Q: How can an antibody grip a site where oily leucine and proline side chains lie among positively charged lysines? The target is a CDGSH-type iron-binding zinc finger domain-containing protein from green plants.

Target: PRHPRLPPTDQPTHPSPGRVRARRGLVAVRAEAGVGGINPSIRKEEEKVVDTVLAGELSKPLTPYCRCWRSGTFPLCDGSHLKHNKATGDNVGPLLVKK

Starting antibody Fv: VH: QVQLVQSGAEVKKPGASVKVSCKAFGYTFTYDLMHWVRQAPGQGLEWVGWIFPDDGDTNYAQKFQGRVTMTRDTSISTAYMELSRLRSDDTAVYYCARQNVDIGDKDFLDYWGQGTMVTVSS VL: DIQMTQSPSSVSASVGDRVTIACRASQSVTNDLNWYQQRPGKAPQLLIYAADILESGVPSRFSGSGSGTDFTLTINSLQPEDFATYYCQQSYGYKWTFGGGTKLEIK

Computed backbone of the complex, before any changes:
Amino acid sequence: PRHPRLPPTDQPTHPSPGRVRARRGLVAVRAEAGVGGINPSIRKEEEKVVDTVLAGELSKPLTPYCRCWRSGTFPLCDGSHLKHNKATGDNVGPLLVKK
Amino acid sequence: QVQLVQSGAEVKKPGASVKVSCKAFGYTFTYDLMHWVRQAPGQGLEWVGWIFPDDGDTNYAQKFQGRVTMTRDTSISTAYMELSRLRSDDTAVYYCARQNVDIGDKDFLDYWGQGTMVTVSS
Amino acid sequence: DIQMTQSPSSVSASVGDRVTIACRASQSVTNDLNWYQQRPGKAPQLLIYAADILESGVPSRFSGSGSGTDFTLTINSLQPEDFATYYCQQSYGYKWTFGGGTKLEIK
């Protein structure tokens, strides 16, 4: 959406992505369904990814938190949303937390 | 492409005030912090403070507290720094510089204005 | 305030030399340490951030190292365009400070 909203939950509840039901004789493109979660790679061994931030312990005036699920320093931004946007045409930005 | 364009040189007498402007191009002005840094002739860089253009919040170096006021006009993407009760040792080039906020644990000034010379002399 | 001390204040070197510049903080700044290059008559430009990460477009002959209180900028194989003044700057606190600068002059 054009207006930033609160980031997707840090608790992706991914039922299997809308499973593509291939019929015999048709090529099913599993890639859309197979890549269908919001979270492709972060802490996939956990049942649910949840991070807690104590607002009183933030040390900087602004702290950007990841909304792209691509950051190598998750839950903090590392600029990966810029690379993601360039590759996909998306407009994801951080959640900025102001102290 | 990001560009910061500052107002022209100023000559002032001691006791006066000066207001320097910095117009931002090529990014969303309200998303990043704007810093002011000065440099006296032949001297090093000295941090003056920052403004967050979104809400106008500021933070100043202690040395300038009470003499500096940073403001902005978001409708024209312009930051301002006003320094009052000028004295000869305020003679310096004043720079604006942007702090990018896309990387949460790393803060730096990635783009700088061209500088504004302020000369304070009797 | 966190004081940043650079040494040396100036250095003379020849094209092709290797130069190191030191920066010391009065207290730990973790890796929140940036380096800027300022050519005569120009605004500073970001060179290195987070102690050791090169800004886009900065030649690989520049490198940064250190953490905590002691930091080093190294320039391998100096080029004519590297003769400038270099500043370290801590971004650890709410209030930022610069080192005093190191002027790199051609011998």
């Amino acid at each position: 959406p054009r207006h930033p909203r609160l980031p997707p939950t840090d608790q992706p509840t991914h039922p299997s992505p809308g499973r593509v039901r291939a019929r015999r004789g048709l090529v099913a493109v599993r890639a859309e369904a197979g890549v269908g979660g919001i979270n492709p790679s972060i802490r996939k061994e956990e049942e649910k990814v949840v991070d807690t931030v104590l607002a009183g312990e933030l040390s900087k005036p602004l702290t950007p938190y990841c909304r792209c699920w691509r950051s190598g320093t998750f839950p903090l931004c590392d600029g990966s949303h810029l690379k993601h946007n360039k590759a996909t045409g998306d407009n994801v930005g951080p959640l900025l937390v102001k102290k | 492409q990001v560009q910061l364009v500052q107002s022209g040189a100023e000559v002032k007498k001691p006791g006066a005030s000066v207001k320097v402007s910095c117009k931002a191009f090529g990014y969303t002005f309200t998303y990043d912090l704007m810093h002011w840094v000065r440099q006296a002739p032949g001297q090093g860089l000295e941090w003056v403070g920052w403004i967050f253009p979104d809400d106008g919040d500021t933070n100043y170096a202690q040395k300038f507290q009470g003499r500096v006021t940073m403001t902005r006009d978001t409708s024209i993407s312009t930051a301002y720094m006003e320094l009052s009760r000028l004295r000869s040792d305020d003679t310096a080039v004043y720079y604006c510089a942007r702090q990018n906020v896309d990387i949460g644990d790393k803060d730096f000034l990635d783009y700088w204005g061209q500088g504004t010379m302020v000369t304070v002399s009797s | 305030d966190i004081q940043m001390t650079q040494s040396p204040s100036s250095v003379s070197a020849s094209v092709g030399d290797r130069v190191t510049i030191a920066c010391r903080a009065s207290q730990s700044v973790t890796n929140d340490l940036n380096w800027y290059q300022q050519r005569p008559g120009k605004a500073p430009q970001l060179l290195i951030y987070a102690a050791d990460i090169l800004e886009s477009g900065v030649p690989s002959r520049f490198s940064g190292s250190g953490s905590g209180t002691d930091f080093t900028l190294t320039i391998n194989s100096l080029q004519p365009e590297d003769f400038a003044t270099y500043y370290c700057q801590q971004s650890y606190g709410y209030k930022w400070t610069f080192g005093g600068g190191t002027k790199l002059e051609i011998k």

A: It has to cover the nonpolar surface while accommodating those charges. Every structure and binding outcome here is computed rather than measured. Numbering is sequential along each chain. HC and LC mark the antibody's heavy and light chains, and residues with neither label belong to the target.

Q: What does HC D102L, in CDR-H3, do?

A: It is predicted to be helpful and becomes the parent sequence, the basis for comparison. The aspartate hydrogen-bonds to His81 and the Gly79 backbone and touches Leu82. Leucine instead lies against Pro94 and Leu96, while HC Val101 gains contact with Leu62. Covering this nonpolar surface probably outweighs the lost hydrogen bonds.

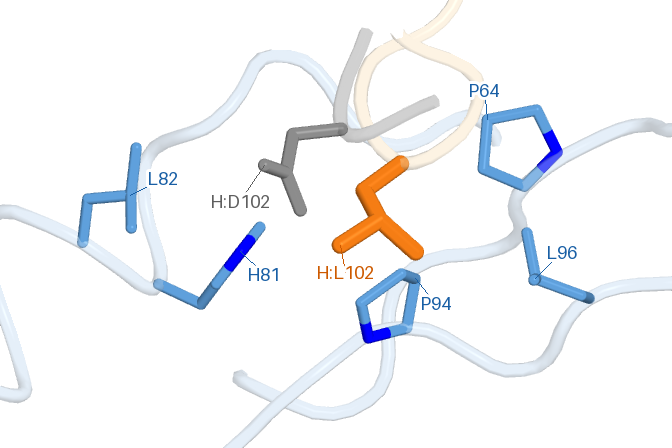
HC D102L, with the old side chain gray, the new one orange, and target Pro64, His81, Leu82, Pro94 and Leu96 blue. The close-ups each come from a single predicted structure, whose polar contacts are dashed; a bond that most other predictions lack is treated as absent in the text.

Q: And HC F52N, in CDR-H2?

A: The variant ranks lower. Phenylalanine rests on Leu62, which the smaller, polar asparagine only grazes. HC Asp57 also loses its salt bridge to Lys98, so the ring may help position its neighbors.

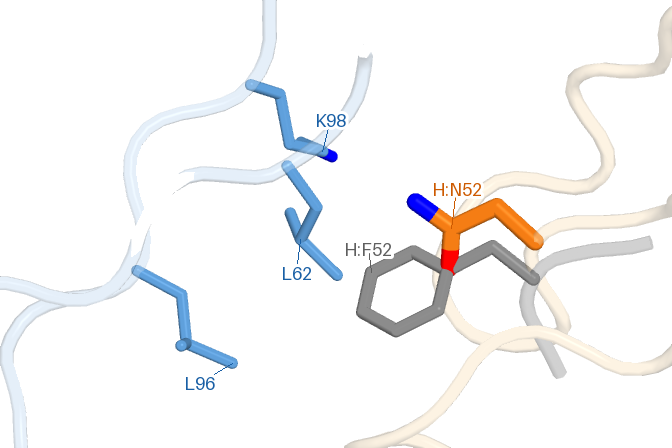
HC F52N beside target Leu62, Leu96 and Lys98.

Q: What about HC I103P, in CDR-H3?

A: It is predicted to be very harmful. Isoleucine lies against Asp78 and Gly79, whereas proline leaves the complex without a reliable modelled arrangement.

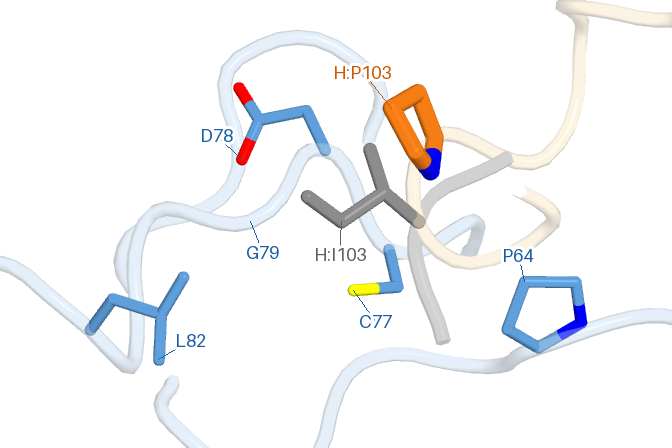
HC I103P near target Cys77, Asp78 and Gly79.

Q: And serine there, HC I103S?

A: It also ranks far lower, again with an uncertain structure. Since serine lacks proline's backbone restriction, the shared problem is plausibly the loss of isoleucine's nonpolar bulk against that target loop.

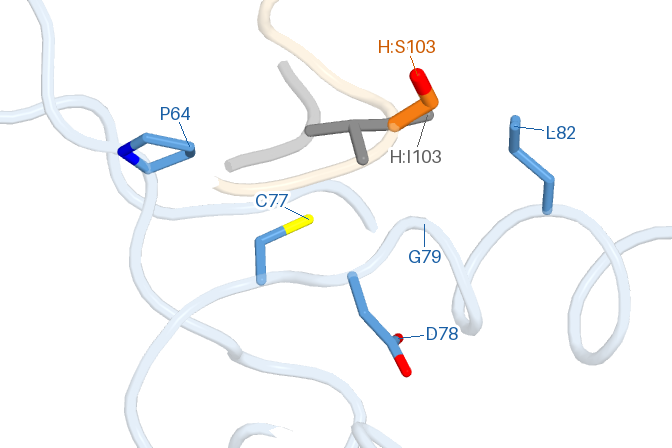
HC I103S near target Cys77, Asp78 and Gly79.

Q: How does HC D57Q, in CDR-H2, fare?

A: The modelled interaction gets much weaker. Aspartate touches Lys98 and pairs with its charge. Neutral glutamine cannot form that salt bridge, and the antibody can no longer be placed with confidence.

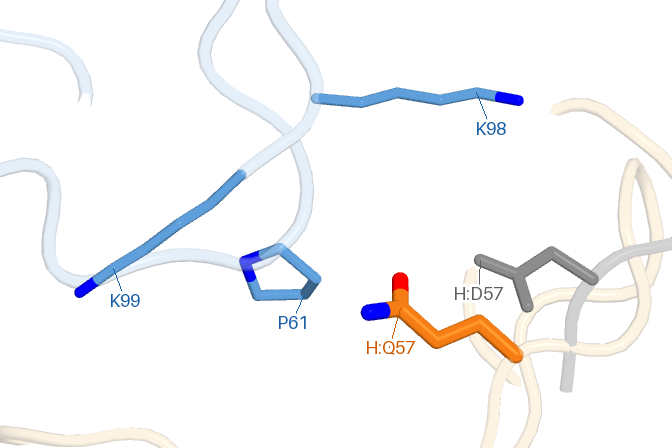
HC D57Q with target Pro61, Lys98 and Lys99.

Q: What about the smaller HC D57S?

A: It is predicted to be strongly deleterious. Serine also removes the charge facing Lys98, and no dependable arrangement emerges.

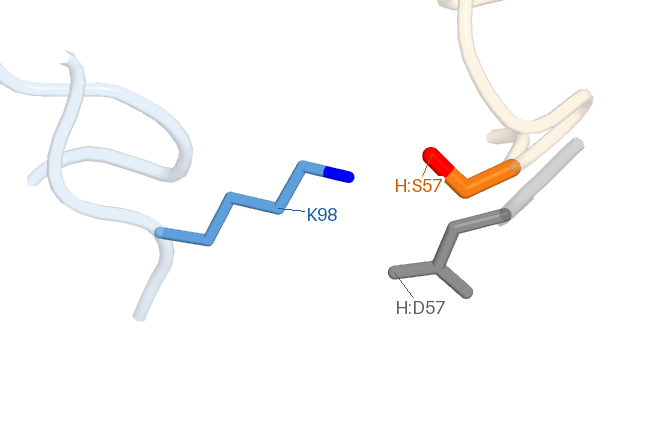
HC D57S beside target Lys98.

Q: And an aromatic swap, HC D57Y?

A: It ranks far below the parent sequence. Tyrosine gives up the salt bridge too, and the model is too uncertain to say where its ring goes.

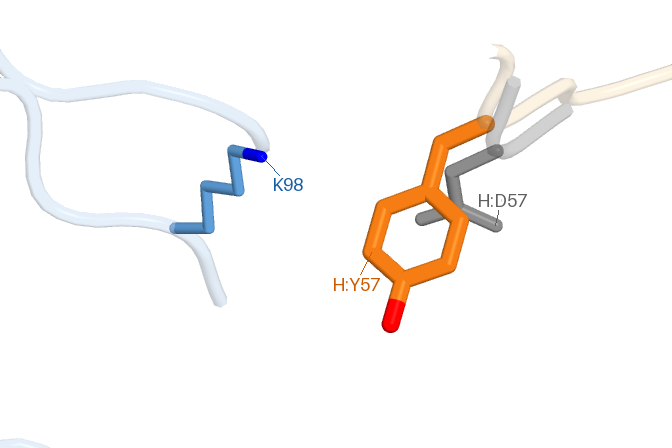
HC D57Y beside target Lys98.

Q: And HC D57W?

A: It ranks higher and becomes the parent sequence. Tryptophan loses the salt bridge but keeps contact with Lys98 and reaches Pro61, Leu62 and Lys99. Its broad double ring, suited to nonpolar residues and the carbon stems of lysines, may cover enough surface to repay the lost charge where tyrosine cannot.

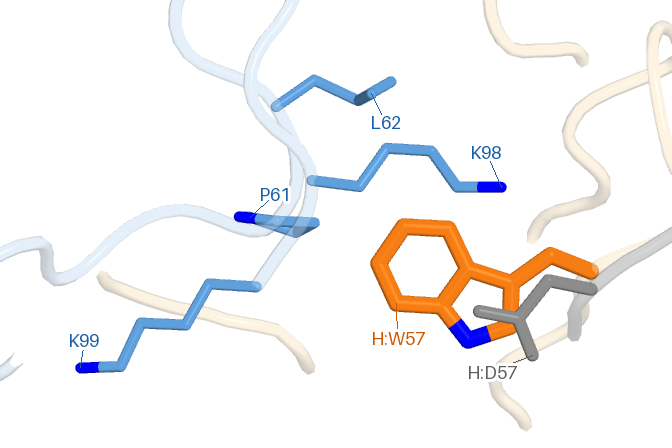
HC D57W with target Pro61, Leu62, Lys98 and Lys99.

Q: What happens with HC G104V, in CDR-H3?

A: The modelled interaction gets stronger, and the swap joins the parent sequence. Valine keeps glycine's backbone hydrogen bond with Cys77 and adds contact with Leu76. That extra nonpolar packing likely explains the gain.

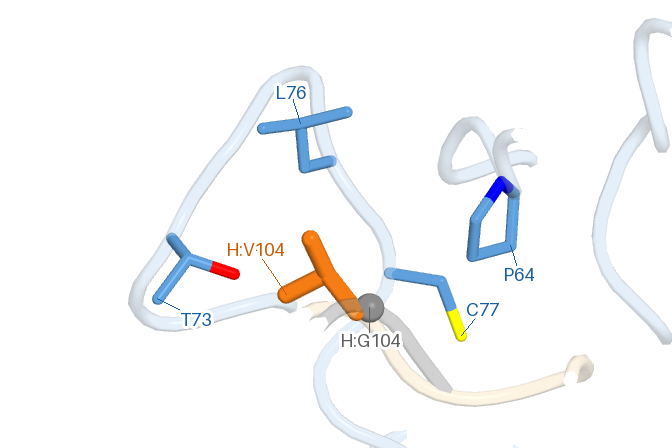
HC G104V with target Pro64, Thr73, Leu76 and Cys77.

Q: What does LC G93R do in CDR-L3?

A: It is predicted to be neutral and is not kept. Glycine only skims Ser59, Lys60 and Pro61. Arginine settles against Ser59, with no evident benefit.

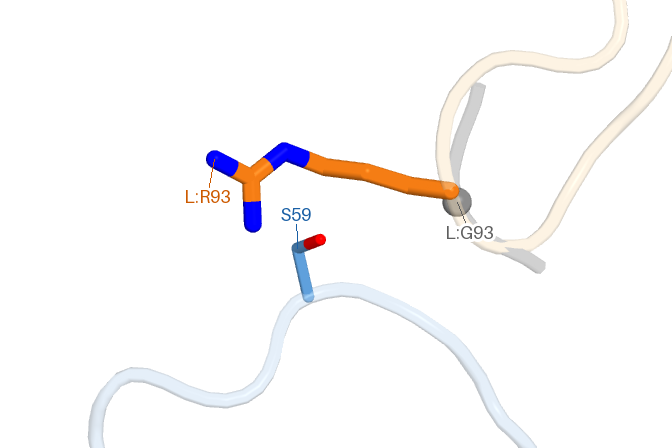
LC G93R beside target Ser59.

Q: How about HC V101Y, in CDR-H3?

A: The variant ranks far lower. Valine touches Leu62, and tyrosine reaches Leu96 as well, so the contacts alone do not explain the drop. The ring may be too bulky for this spot.

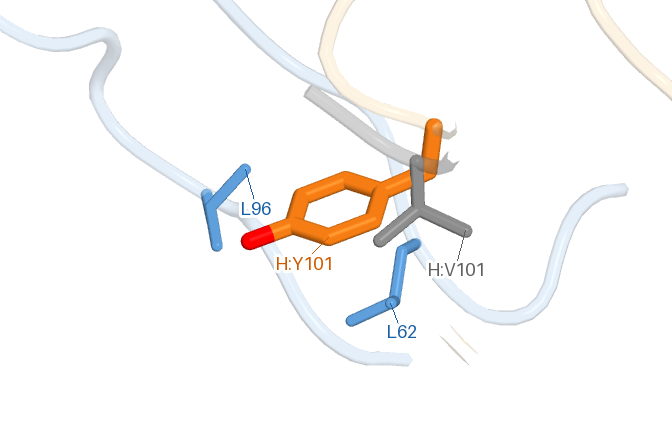
HC V101Y with target Leu62 and Leu96.

Q: And LC Y94E, in CDR-L3?

A: It is predicted to be harmless, though the parent sequence stays. Tyrosine touches Pro61 and Lys99 and hydrogen-bonds to the Lys99 backbone. Glutamate makes no lasting contact, and HC Phe52 and HC Trp57 lose touch with Lys98 and Lys99, respectively. These contacts appear dispensable here.

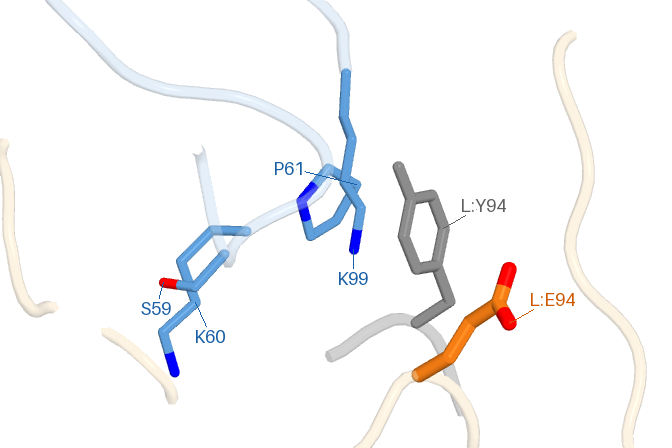
LC Y94E with target Ser59, Lys60, Pro61 and Lys99.

Q: What about LC S91G, in the same loop?

A: It ranks about level and is not carried forward. Both residues hydrogen-bond to Lys60 through their own backbone, which is presumably why the side chain matters little.

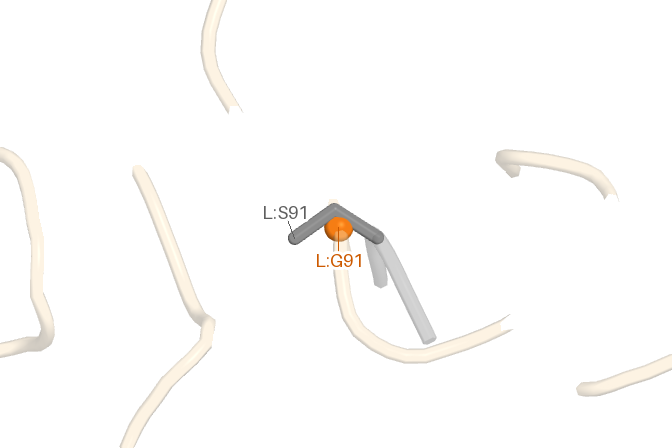
LC S91G, with no target residue close enough to draw.

Q: How does HC V101L, in CDR-H3, compare?

A: It is predicted to be very harmful. Leucine keeps Leu62 and adds Leu96, but HC Leu102 loses Leu96 and meets His81, HC Ile103 loses Gly79, and HC Trp57 loses Lys99. Together with the tyrosine variant, this suggests that side chains larger than valine disturb the fit.

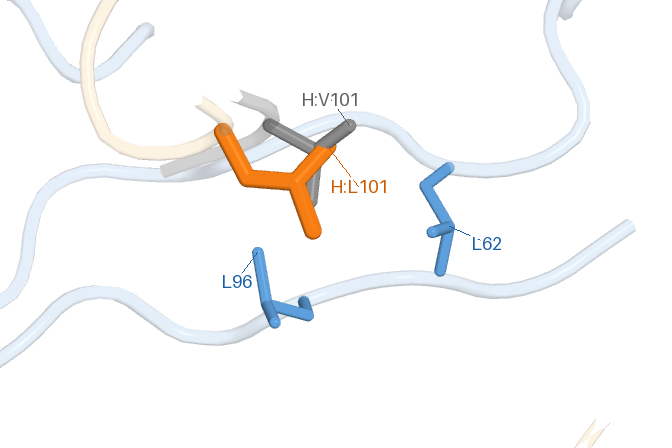
HC V101L with target Leu62 and Leu96.

Q: And HC L33F, in CDR-H1?

A: The modelled interaction gets much weaker. Either side chain touches Leu62, but with phenylalanine present, HC Trp57 loses Leu62 and Lys99, and HC Phe52 loses Leu96. The ring probably crowds the cluster around Leu62.

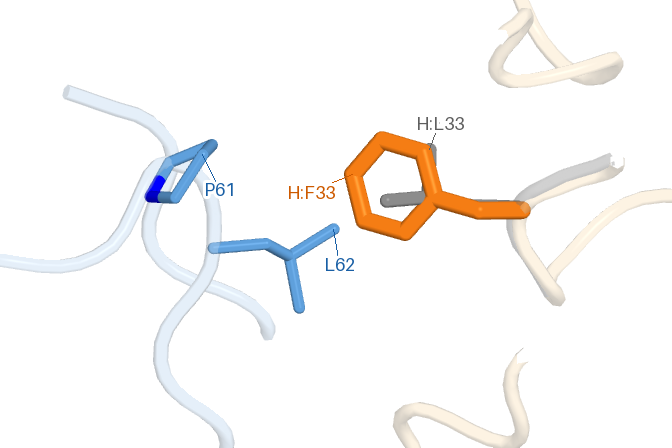
HC L33F beside target Pro61 and Leu62.

Q: What does HC F52I do in CDR-H2?

A: It ranks far lower. In this parent sequence, phenylalanine spans Leu62, Leu96 and Lys98, while isoleucine reaches only Leu62. HC Trp57 also loses Leu62 and Lys98, and a new salt bridge from HC Asp54 to Lys98 does not compensate. The ring's shape seems to matter beyond its oiliness.

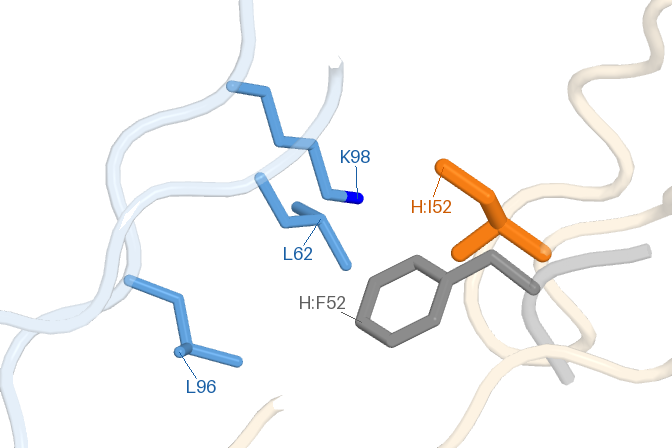
HC F52I with target Leu62, Leu96 and Lys98.

Q: What about LC G93W, in CDR-L3?

A: It is predicted to be deleterious. Where glycine brushes the target, tryptophan finds no stable contact. HC Phe52 loses Lys98, HC Trp57 loses Lys99, and LC Tyr94 loses its hydrogen bond. Similar losses are tolerated in LC Y94E, so the cause is unclear.

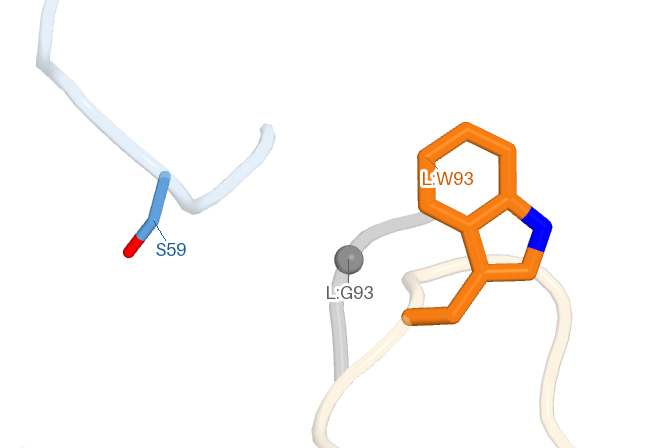
LC G93W beside target Ser59.

Q: And HC D55I, in CDR-H2?

A: The modelled interaction gets far weaker. Isoleucine touches Lys98 but cannot replace aspartate's salt bridge, and the same neighboring contacts disappear as with LC G93W. With tryptophan at HC 57, this swap removes the remaining acidic partner of Lys98, a likely reason for the penalty.

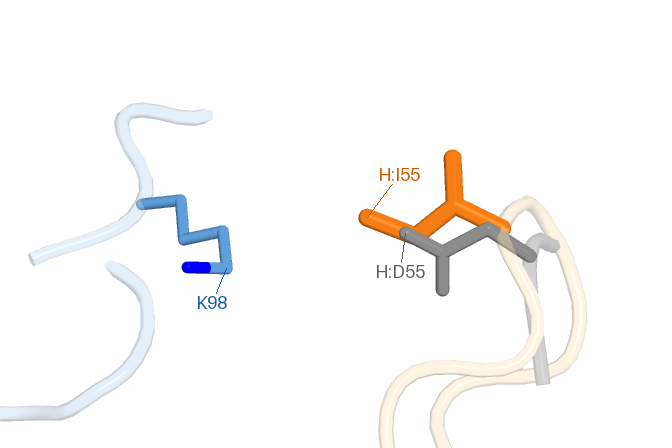
HC D55I beside target Lys98.

Q: Which design ranks highest overall?

A: The one with HC D102L + D57W + G104V. It ranks far above the start, and its interface is predicted with confidence.

Its sequence: VH: QVQLVQSGAEVKKPGASVKVSCKAFGYTFTYDLMHWVRQAPGQGLEWVGWIFPDDGWTNYAQKFQGRVTMTRDTSISTAYMELSRLRSDDTAVYYCARQNVLIVDKDFLDYWGQGTMVTVSS VL: DIQMTQSPSSVSASVGDRVTIACRASQSVTNDLNWYQQRPGKAPQLLIYAADILESGVPSRFSGSGSGTDFTLTINSLQPEDFATYYCQQSYGYKWTFGGGTKLEIK

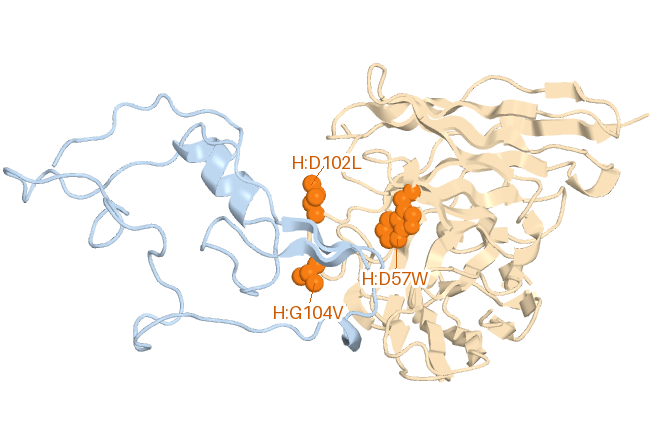
The whole final complex, with the target pale blue, the antibody pale orange, and side chains that differ from the start as orange spheres.

Q: What does this target want from a binder?

A: The predictions favor closely fitted nonpolar packing around Pro61, Leu62 and Leu96, with aromatic rings from HC Phe52 and HC Trp57 and modest aliphatic side chains from HC Leu33 and HC Val101. HC Trp50 also covers Pro61, though no variant tests it. Along CDR-H3, they favor hydrophobic HC Leu102 on Pro94 and Leu96, HC Ile103 on Asp78 and Gly79, and HC Val104 on Leu76, with its backbone bonded to Cys77.

They also favor an acid at HC 55 for Lys98. HC Asp107 and LC Asp32 pair similarly with Lys60, but their importance is untested. CDR-L3 tolerates several swaps without gaining from them.

The changes predicted to be worth avoiding are extra bulk at HC 33 or HC 101, loss of the HC 52 ring or HC 55 charge, proline or serine at HC 103, and tryptophan at LC 93. At HC 57, tryptophan is the only replacement tried that is predicted to justify giving up the salt bridge.